# Shaping a nanobody interface with a DUF2218 protein

The target is a DUF2218 domain-containing protein from Actinomycetes, and the sequence used here may be just one domain of it. The binding site is a mainly helical surface, joined by a strand and short loops, where arginines and histidines lie beside aliphatic side chains.

Target sequence: MTTHKTTLRSHADVSTPRGERWRKQLASHLGRRCEVVHDDDTITLLLAGGACAMTYDDTALHLAATGPDEGALSQVRHVIAVHLERFAADEGLHVVWDRA

Starting nanobody: DVQLVESGGGSVQAGGSLRLSCAASGKSFILSAMGWFRQAPGKEREGVAAGVPKSGSTYYADSVKGRFTVSLDNAENTVYLQMNSLKPEDTALYYCAAALLVGRDVLLPEDYDYWGQGTQVTVSS

Structure prediction before any mutation:
């Protein structure tokens, strides 16, 4: 049986001086429901058939979502954005995804 | 966002039956689980029954196994709870809930992302 594998990607850069805090909270909260992978300065959540890699710097939290199809990618993006926006409601964070 | 609208609550004598339904609407229909939770006065909210649309698997609290049946209509994004052989102990506010991501315990309220307003079920002796 032969399958064609495609990885769809989408990115969001969330302006915040608290990237480390939000990444930690996302990993802690969602890590009860999905696998969490630590690799150097990146934490990756494996969820909904796809993944979201998270890094940060002094000004932003960087989100890189991936999935094997549009449904999986859309689900990854939605889960991450809903939770981040709820956690960071006092900062009024808004996740805007683009597509690489 | 997802909106959940419950219906079917009411009053019934012990031994009776009720059927709850809950329709999910909104821009996202990708739900990993839909289920029913209940809260009696002075008690913590507890899981009752839930279903996983993708696999068709269902899960029940021990206190309701054999009496309650959860079912899913994936085409309508609707979850039902058939409650048979009702007892006064089943009296509670029943909530529909939906989760974007399921964990090991599908009946864990903390993992549910959307909640209805609740529908009252009252079982009298």
């Amino acid at each position: 049986m032969t399958t064609h594998k495609t990885t769809l990607r989408s990115h969001a850069d969330v302006s915040t001086p608290r990237g480390e805090r939000w990444r930690k909270q996302l990993a802690s909260h969602l890590g009860r429901r999905c696998e969490v992978v630590h690799d150097d300065d990146t934490i990756t959540l494996l969820l909904a058939g796809g993944a979201c890699a998270m890094t940060y710097d002094d000004t932003a939290l960087h989100l890189a979502a991936t999935g094997p199809d549009e449904g999986a990618l859309s689900q990854v993006r939605h889960v991450i954005a809903v939770h981040l926006e709820r956690f960071a409601a006092d900062e009024g964070l808004h996740v805007v995804w683009d597509r690489a | 966002d997802v909106q959940l609208v419950e219906s079917g609550g009411g009053s019934v004598q012990a031994g009776g039956s009720l059927r709850l339904s809950c329709a999910a609407s909104g821009k996202s229909f990708i739900l990993s689980a839909m289920g029913w939770f209940r809260q009696a006065p002075g008690k913590e909210r507890e899981g009752v029954a839930a279903g996983v649309p993708k696999s068709g698997s269902t899960y029940y609290a021990d206190s309701v196994k054999g009496r309650f049946t959860v079912s899913l209509d994936n085409a309508e994004n609707t979850v039902y709870l058939q409650m048979n052989s009702l007892k006064p102990e089943d009296t509670a506010l029943y909530y529909c809930a939906a989760a974007l991501l399921v964990g090991r315990d599908v009946l864990l309220p903390e993992d549910y992302d959307y909640w209805g307003q609740g529908t009252q079920v009252t079982v009298s002796s």

Residues are numbered sequentially along each chain, rather than by an antibody scheme. Every structure and outcome below is a computational prediction, and binding has not been measured.

In the starting design, the nanobody's CDR1 rests S28 against target H78 and I30 against target Q75. In CDR3, L100 lies on target H78, V79 and V82, and L101 on target R33 and L47. The nanobody's D111 and D113 both form salt bridges with target R33, and its Y114 hydrogen-bonds to target H78. Changes always refer to the nanobody, and each mutant is built from and compared with the best design so far.

## CDR1 and the helical face

The first mutant, I30Y in CDR1, is predicted to boost binding greatly. Isoleucine touches only target Q75, through its side chain and a backbone hydrogen bond. Tyrosine keeps both contacts, extends over target S74 and H78, and adds a hydrogen bond to S74. Its broad ring probably covers more of the helix than a short, branched side chain can. Y30 is carried forward, and in this design the nanobody's Y114 lies against target R86.

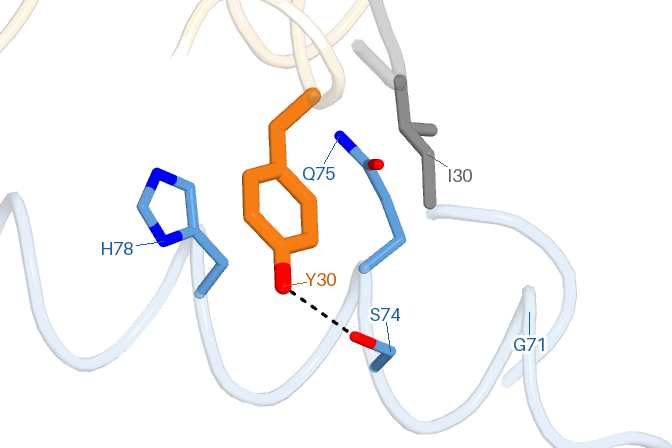
I30Y beside target S74, Q75 and H78, with the old side chain in gray, the new one in orange and target residues in blue. Only one of the repeated predictions is pictured each time, with dashes for its possible hydrogen bonds; the text counts only contacts that most of the models share.

With Y30N, the modelled interface deteriorates sharply. Asparagine hydrogen-bonds to target Q75 but gives up S74 and H78. The nanobody's S28 gains a hydrogen bond to H78, while its D113 loses the salt bridge to target R33 and its Y114 leaves R86. A small polar group seems a poor substitute for the ring, so Y30 stays.

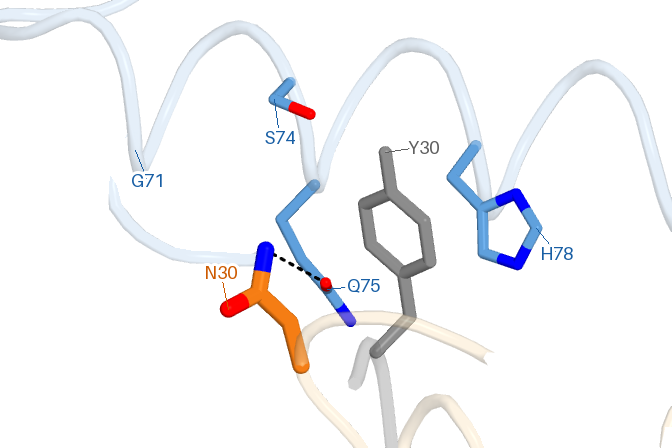
Y30N with target S74, Q75 and H78.

## CDR3 and the neighbouring loops

The CDR3 pair L101Y/Y114W is predicted to be highly damaging. Before the changes, L101 nestles against target R33 and L47, and Y114 against R86. Afterwards the model cannot place the nanobody reliably. Both side chains grow, so crowding is plausible, but neither change can be blamed individually.

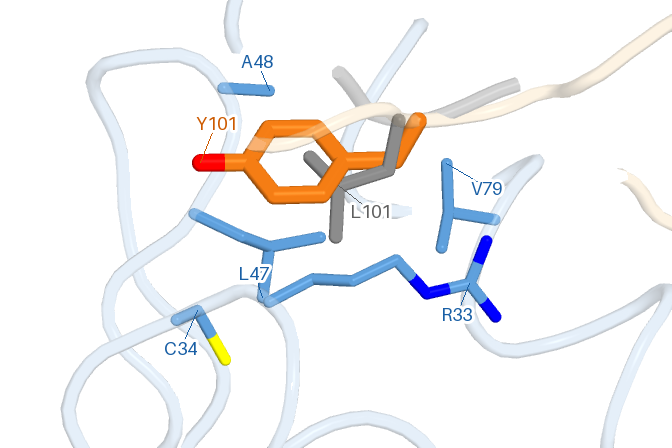
L101Y near target R33, L47, A48 and V79.

Back in CDR1, Y30H is much less likely to bind, by the model. Histidine retains the contacts with target Q75 but loses those with S74 and H78. Aromatic character alone is evidently insufficient, perhaps because this ring is smaller and more polar.

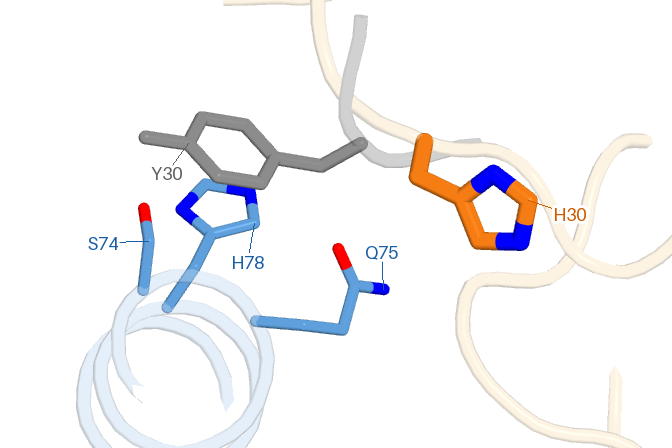
Y30H with target S74, Q75 and H78.

V102Q, in CDR3, is predicted to diminish binding. Valine only grazes target R33, and glutamine finds no lasting partner. The contact shifts appear in CDR1, where F29 moves onto target H78 and Y30 loses both H78 and S74. A peripheral residue may therefore influence how the whole nanobody sits. V102 is retained.

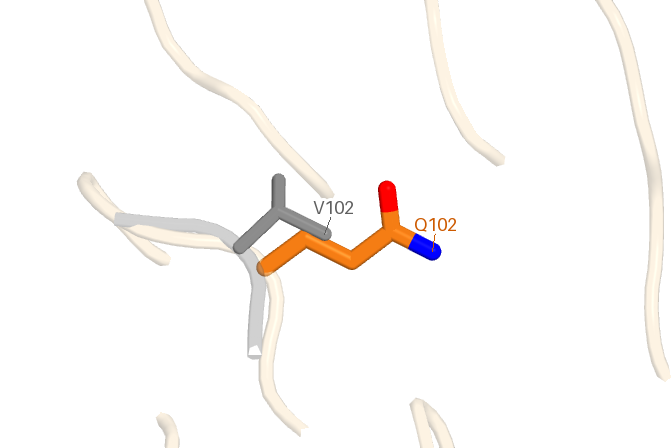
V102Q, with no target residue near enough to be drawn.

Y30I/K54R is predicted to weaken binding severely. I30 holds only the backbone hydrogen bond to target Q75, while position 54, in CDR2, makes no consistent contact as lysine or arginine. The first mutant already compared isoleucine with tyrosine, so losing the ring could account for the result. The effect of K54R remains unknown.

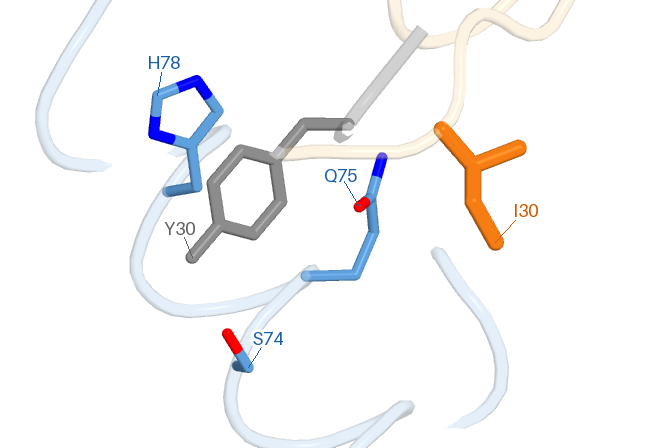
Y30I with target S74, Q75 and H78.

L101I is predicted to be tolerated, with essentially no gain or loss. Isoleucine meets target R33 and L47 just as leucine does, suggesting that this spot accepts either branching pattern in a hydrophobic side chain of this size. The best design so far keeps L101.

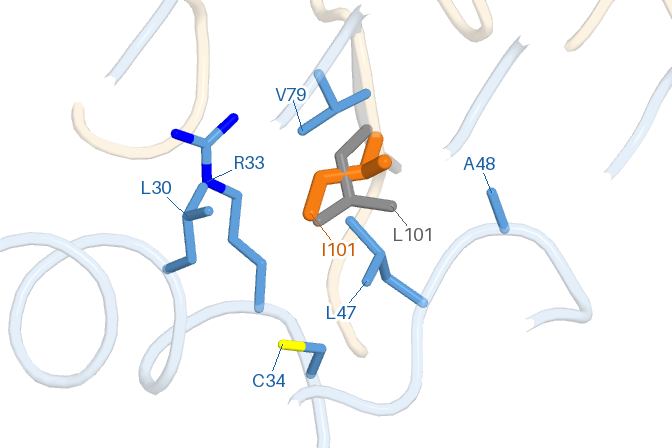
L101I among target R33, L47, A48 and V79.

Further along CDR3, D113W makes the modelled interface far worse. Aspartate forms a salt bridge with target R33, a hydrogen bond with H83 and a backbone hydrogen bond with R86. With tryptophan, no dependable binding arrangement emerges. A small carboxylate suits these basic and polar neighbours, and a bulky neutral ring presumably cannot replace it.

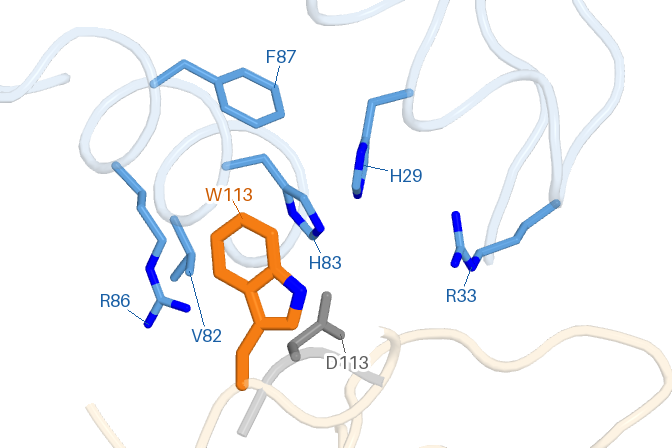
D113W near target R33, V82, H83 and R86.

Y30F leaves predicted binding about where it was. Phenylalanine still covers target S74, Q75 and H78 and keeps the backbone bond to Q75, losing only the hydrogen bond to S74. Because this change removes just the hydroxyl, it suggests that the ring supplies most of tyrosine's benefit. With no advantage to the swap, Y30 remains.

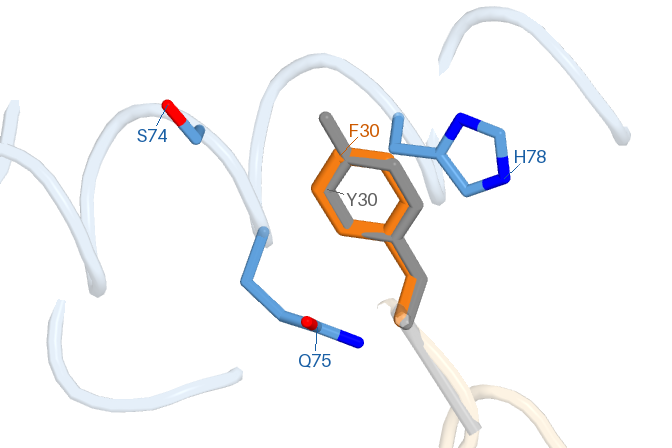
Y30F with target S74, Q75 and H78.

## The rim and the arginine patch

S32K/G103S is predicted to be advantageous. In CDR1, the nanobody's S32 merely brushes target Q75, whereas the longer lysine lies against it. In CDR3, serine turns glycine's marginal contact with target R33 into a fuller one, and nearby L101 now also reaches target A48. The pair appears to fill out the edges of the interface, although the two contributions cannot be separated. Both changes join Y30 in the best design so far.

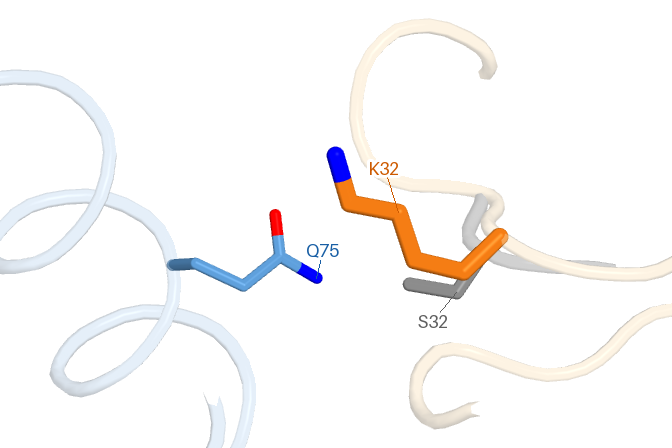
S32K beside target Q75.

D113L is predicted to diminish binding drastically, and the model finds no trustworthy placement. Leucine is much closer to aspartate in size than tryptophan is, but it cannot pair with target R33 or offer a side-chain hydrogen bond to H83. This points to lost charge and polarity, rather than bulk alone, as the difficulty at position 113.

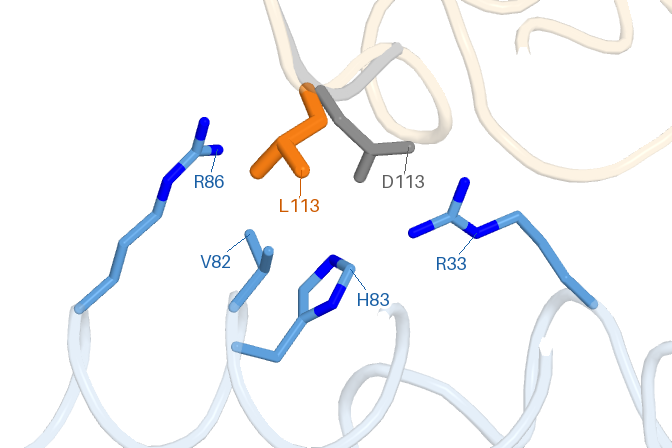
D113L laid onto the earlier design's pose, with target R33, V82, H83 and R86.

Next door, Y114R is far less likely to bind, by the model. Tyrosine's ring rests on target R86, whereas the arginine mutant yields no convincing complex. Trading that contact for a positive charge beside a target arginine may cause repulsion.

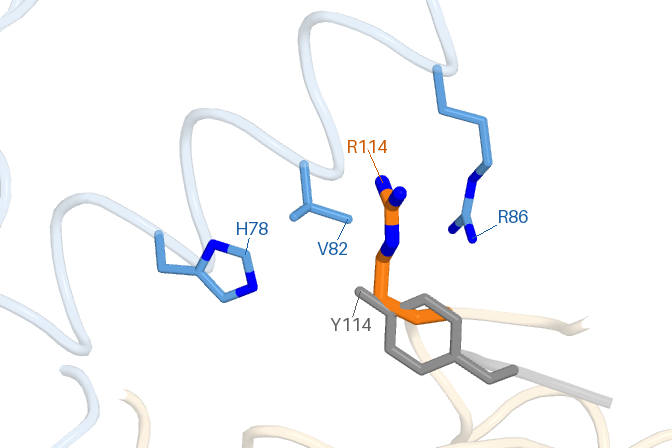
Y114R near target H78, V82 and R86.

The CDR2 change V52I is predicted to be neutral. Neither valine nor isoleucine stays in touch with the target, so the extra carbon seems to have little to act on. V52 is kept.

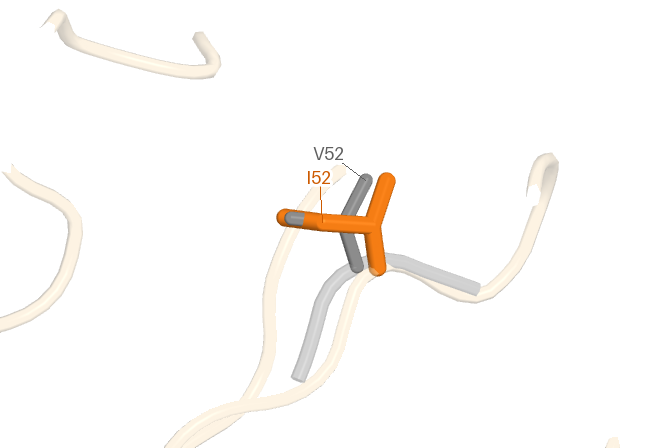
V52I, with no target residue within drawing range.

## Across the helical face and the basic edge

Under Y30I/P53I, the modelled interface deteriorates markedly. I30 touches target H78 and keeps the backbone bond to Q75, but no longer covers S74 or Q75, and the nanobody's Y114 loses target R86. Position 53, in CDR2, has no regular contact before or after. The missing ring is a likely cause, though removing proline could also alter CDR2.

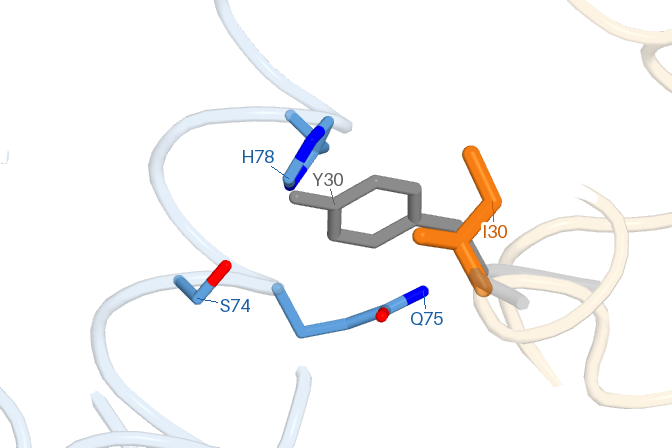
Y30I alongside target S74, Q75 and H78.

Y30N/S103T is predicted to be very damaging. N30 keeps only the backbone bond to target Q75, and T103 loses serine's contact with target R33. The nanobody's K32, L100 and Y114 lose contact with target Q75, V82 and R86, respectively, while its R104 comes close to the like-charged target R32. Y30N fared badly alone, so this mutant says little about threonine itself.

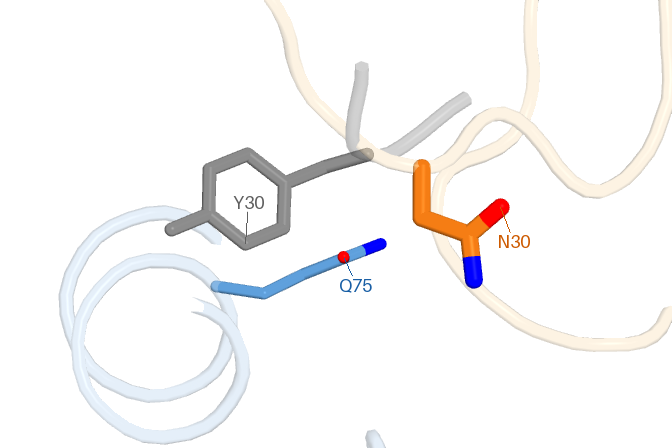
Y30N near target Q75, with the old binder laid onto the new pose.

A99D/D113W, both in CDR3, is predicted to reduce binding substantially. Alanine has no stable contact, but D99 forms a salt bridge with target R33. W113 exchanges aspartate's polar bonds for contact with target H29, V82, H83, R86 and F87. Meanwhile, the nanobody's L101 loses target L47 and A48, and its Y114 loses R86. A relocated charge and a broad new contact apparently do not make up for the original arrangement.

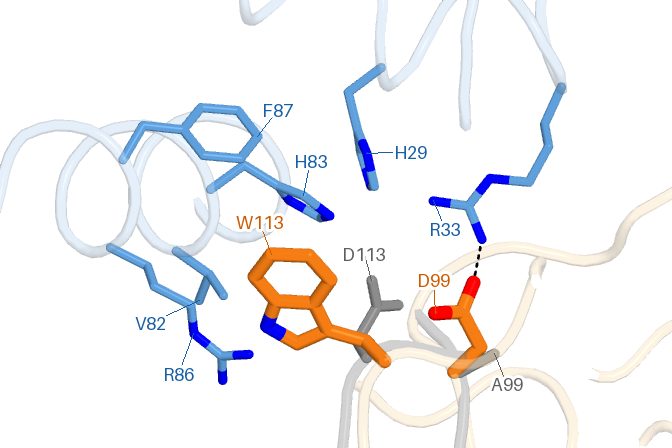
D113W and A99D with target H29, R33, V82, H83, R86 and F87.

Y30A/E110D is much less likely to bind, by the model. Alanine keeps the backbone bond to target Q75 and touches H78, but cannot span the helix surface as tyrosine does. In CDR3, E110 makes a backbone hydrogen bond to target R32, which D110 only skims. Either loss may contribute, although the result fits the other mutants with a smaller residue at position 30.

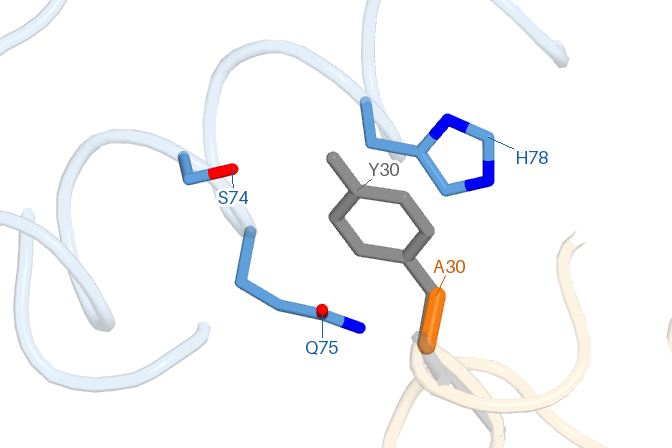
Y30A with target S74, Q75 and H78.

With K32H/Y114E, predicted binding falls steeply. The nanobody's H32 loses lysine's contact with target Q75, and E114 hydrogen-bonds to and rests on target H78 instead of R86. The nanobody's F29 moves onto target S74, Q75 and H78, while Y30 loses its S74 hydrogen bond and both Y30 and L100 lose H78. This rearrangement may explain the decline, but it cannot be assigned to one change.

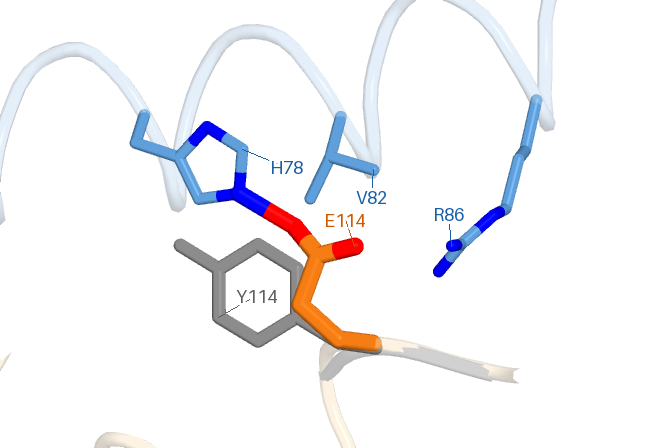
Y114E near target H78, V82 and R86, with the old binder laid onto the new pose.

## What the target wants from a binder

The best design overall carries I30Y/S32K/G103S. It is predicted to bind far better than the starting nanobody, and its interface is modelled with confidence.

Final nanobody: DVQLVESGGGSVQAGGSLRLSCAASGKSFYLKAMGWFRQAPGKEREGVAAGVPKSGSTYYADSVKGRFTVSLDNAENTVYLQMNSLKPEDTALYYCAAALLVSRDVLLPEDYDYWGQGTQVTVSS

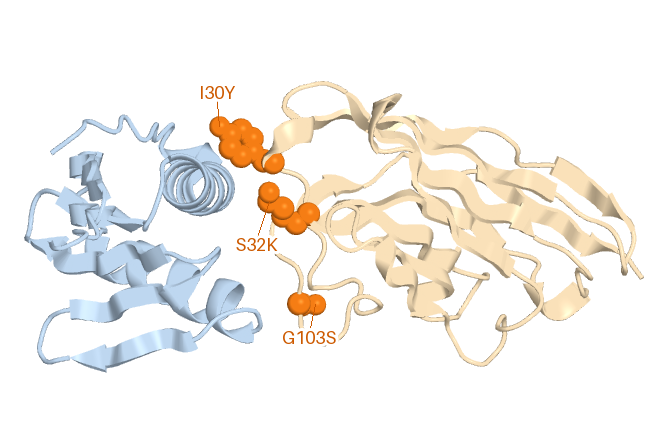
The whole final complex, with the target in pale blue, the nanobody in pale orange and the side chains that differ from the start as orange spheres.

On the helical face, the predictions favor a six-membered aromatic ring at nanobody position 30, covering target S74, Q75 and H78. Tyrosine and phenylalanine serve about equally. In the centre, L100 lies on target H78, V79 and V82, though no mutant tests it, and L101 meets target R33, L47, A48 and V79. Leucine and isoleucine both suit position 101. At the rim, the nanobody's K32 and S103 are favored as a pair.

At the basic edge, the predictions favor aspartate at nanobody position 113, bonding to target R33, H83 and R86, with tyrosine at 114 against R86. The nanobody's E110 and D111 add backbone hydrogen bonds to target R32 and R33, respectively.

The changes to avoid, by the model, are smaller or more polar residues at position 30, hydrophobic replacements for D113, arginine at 114 and glutamine at 102. Enlarging positions 101 and 114 together is also disfavored. New contacts tend not to pay when they come at the cost of the ring on the helix or the aspartate among the basic residues.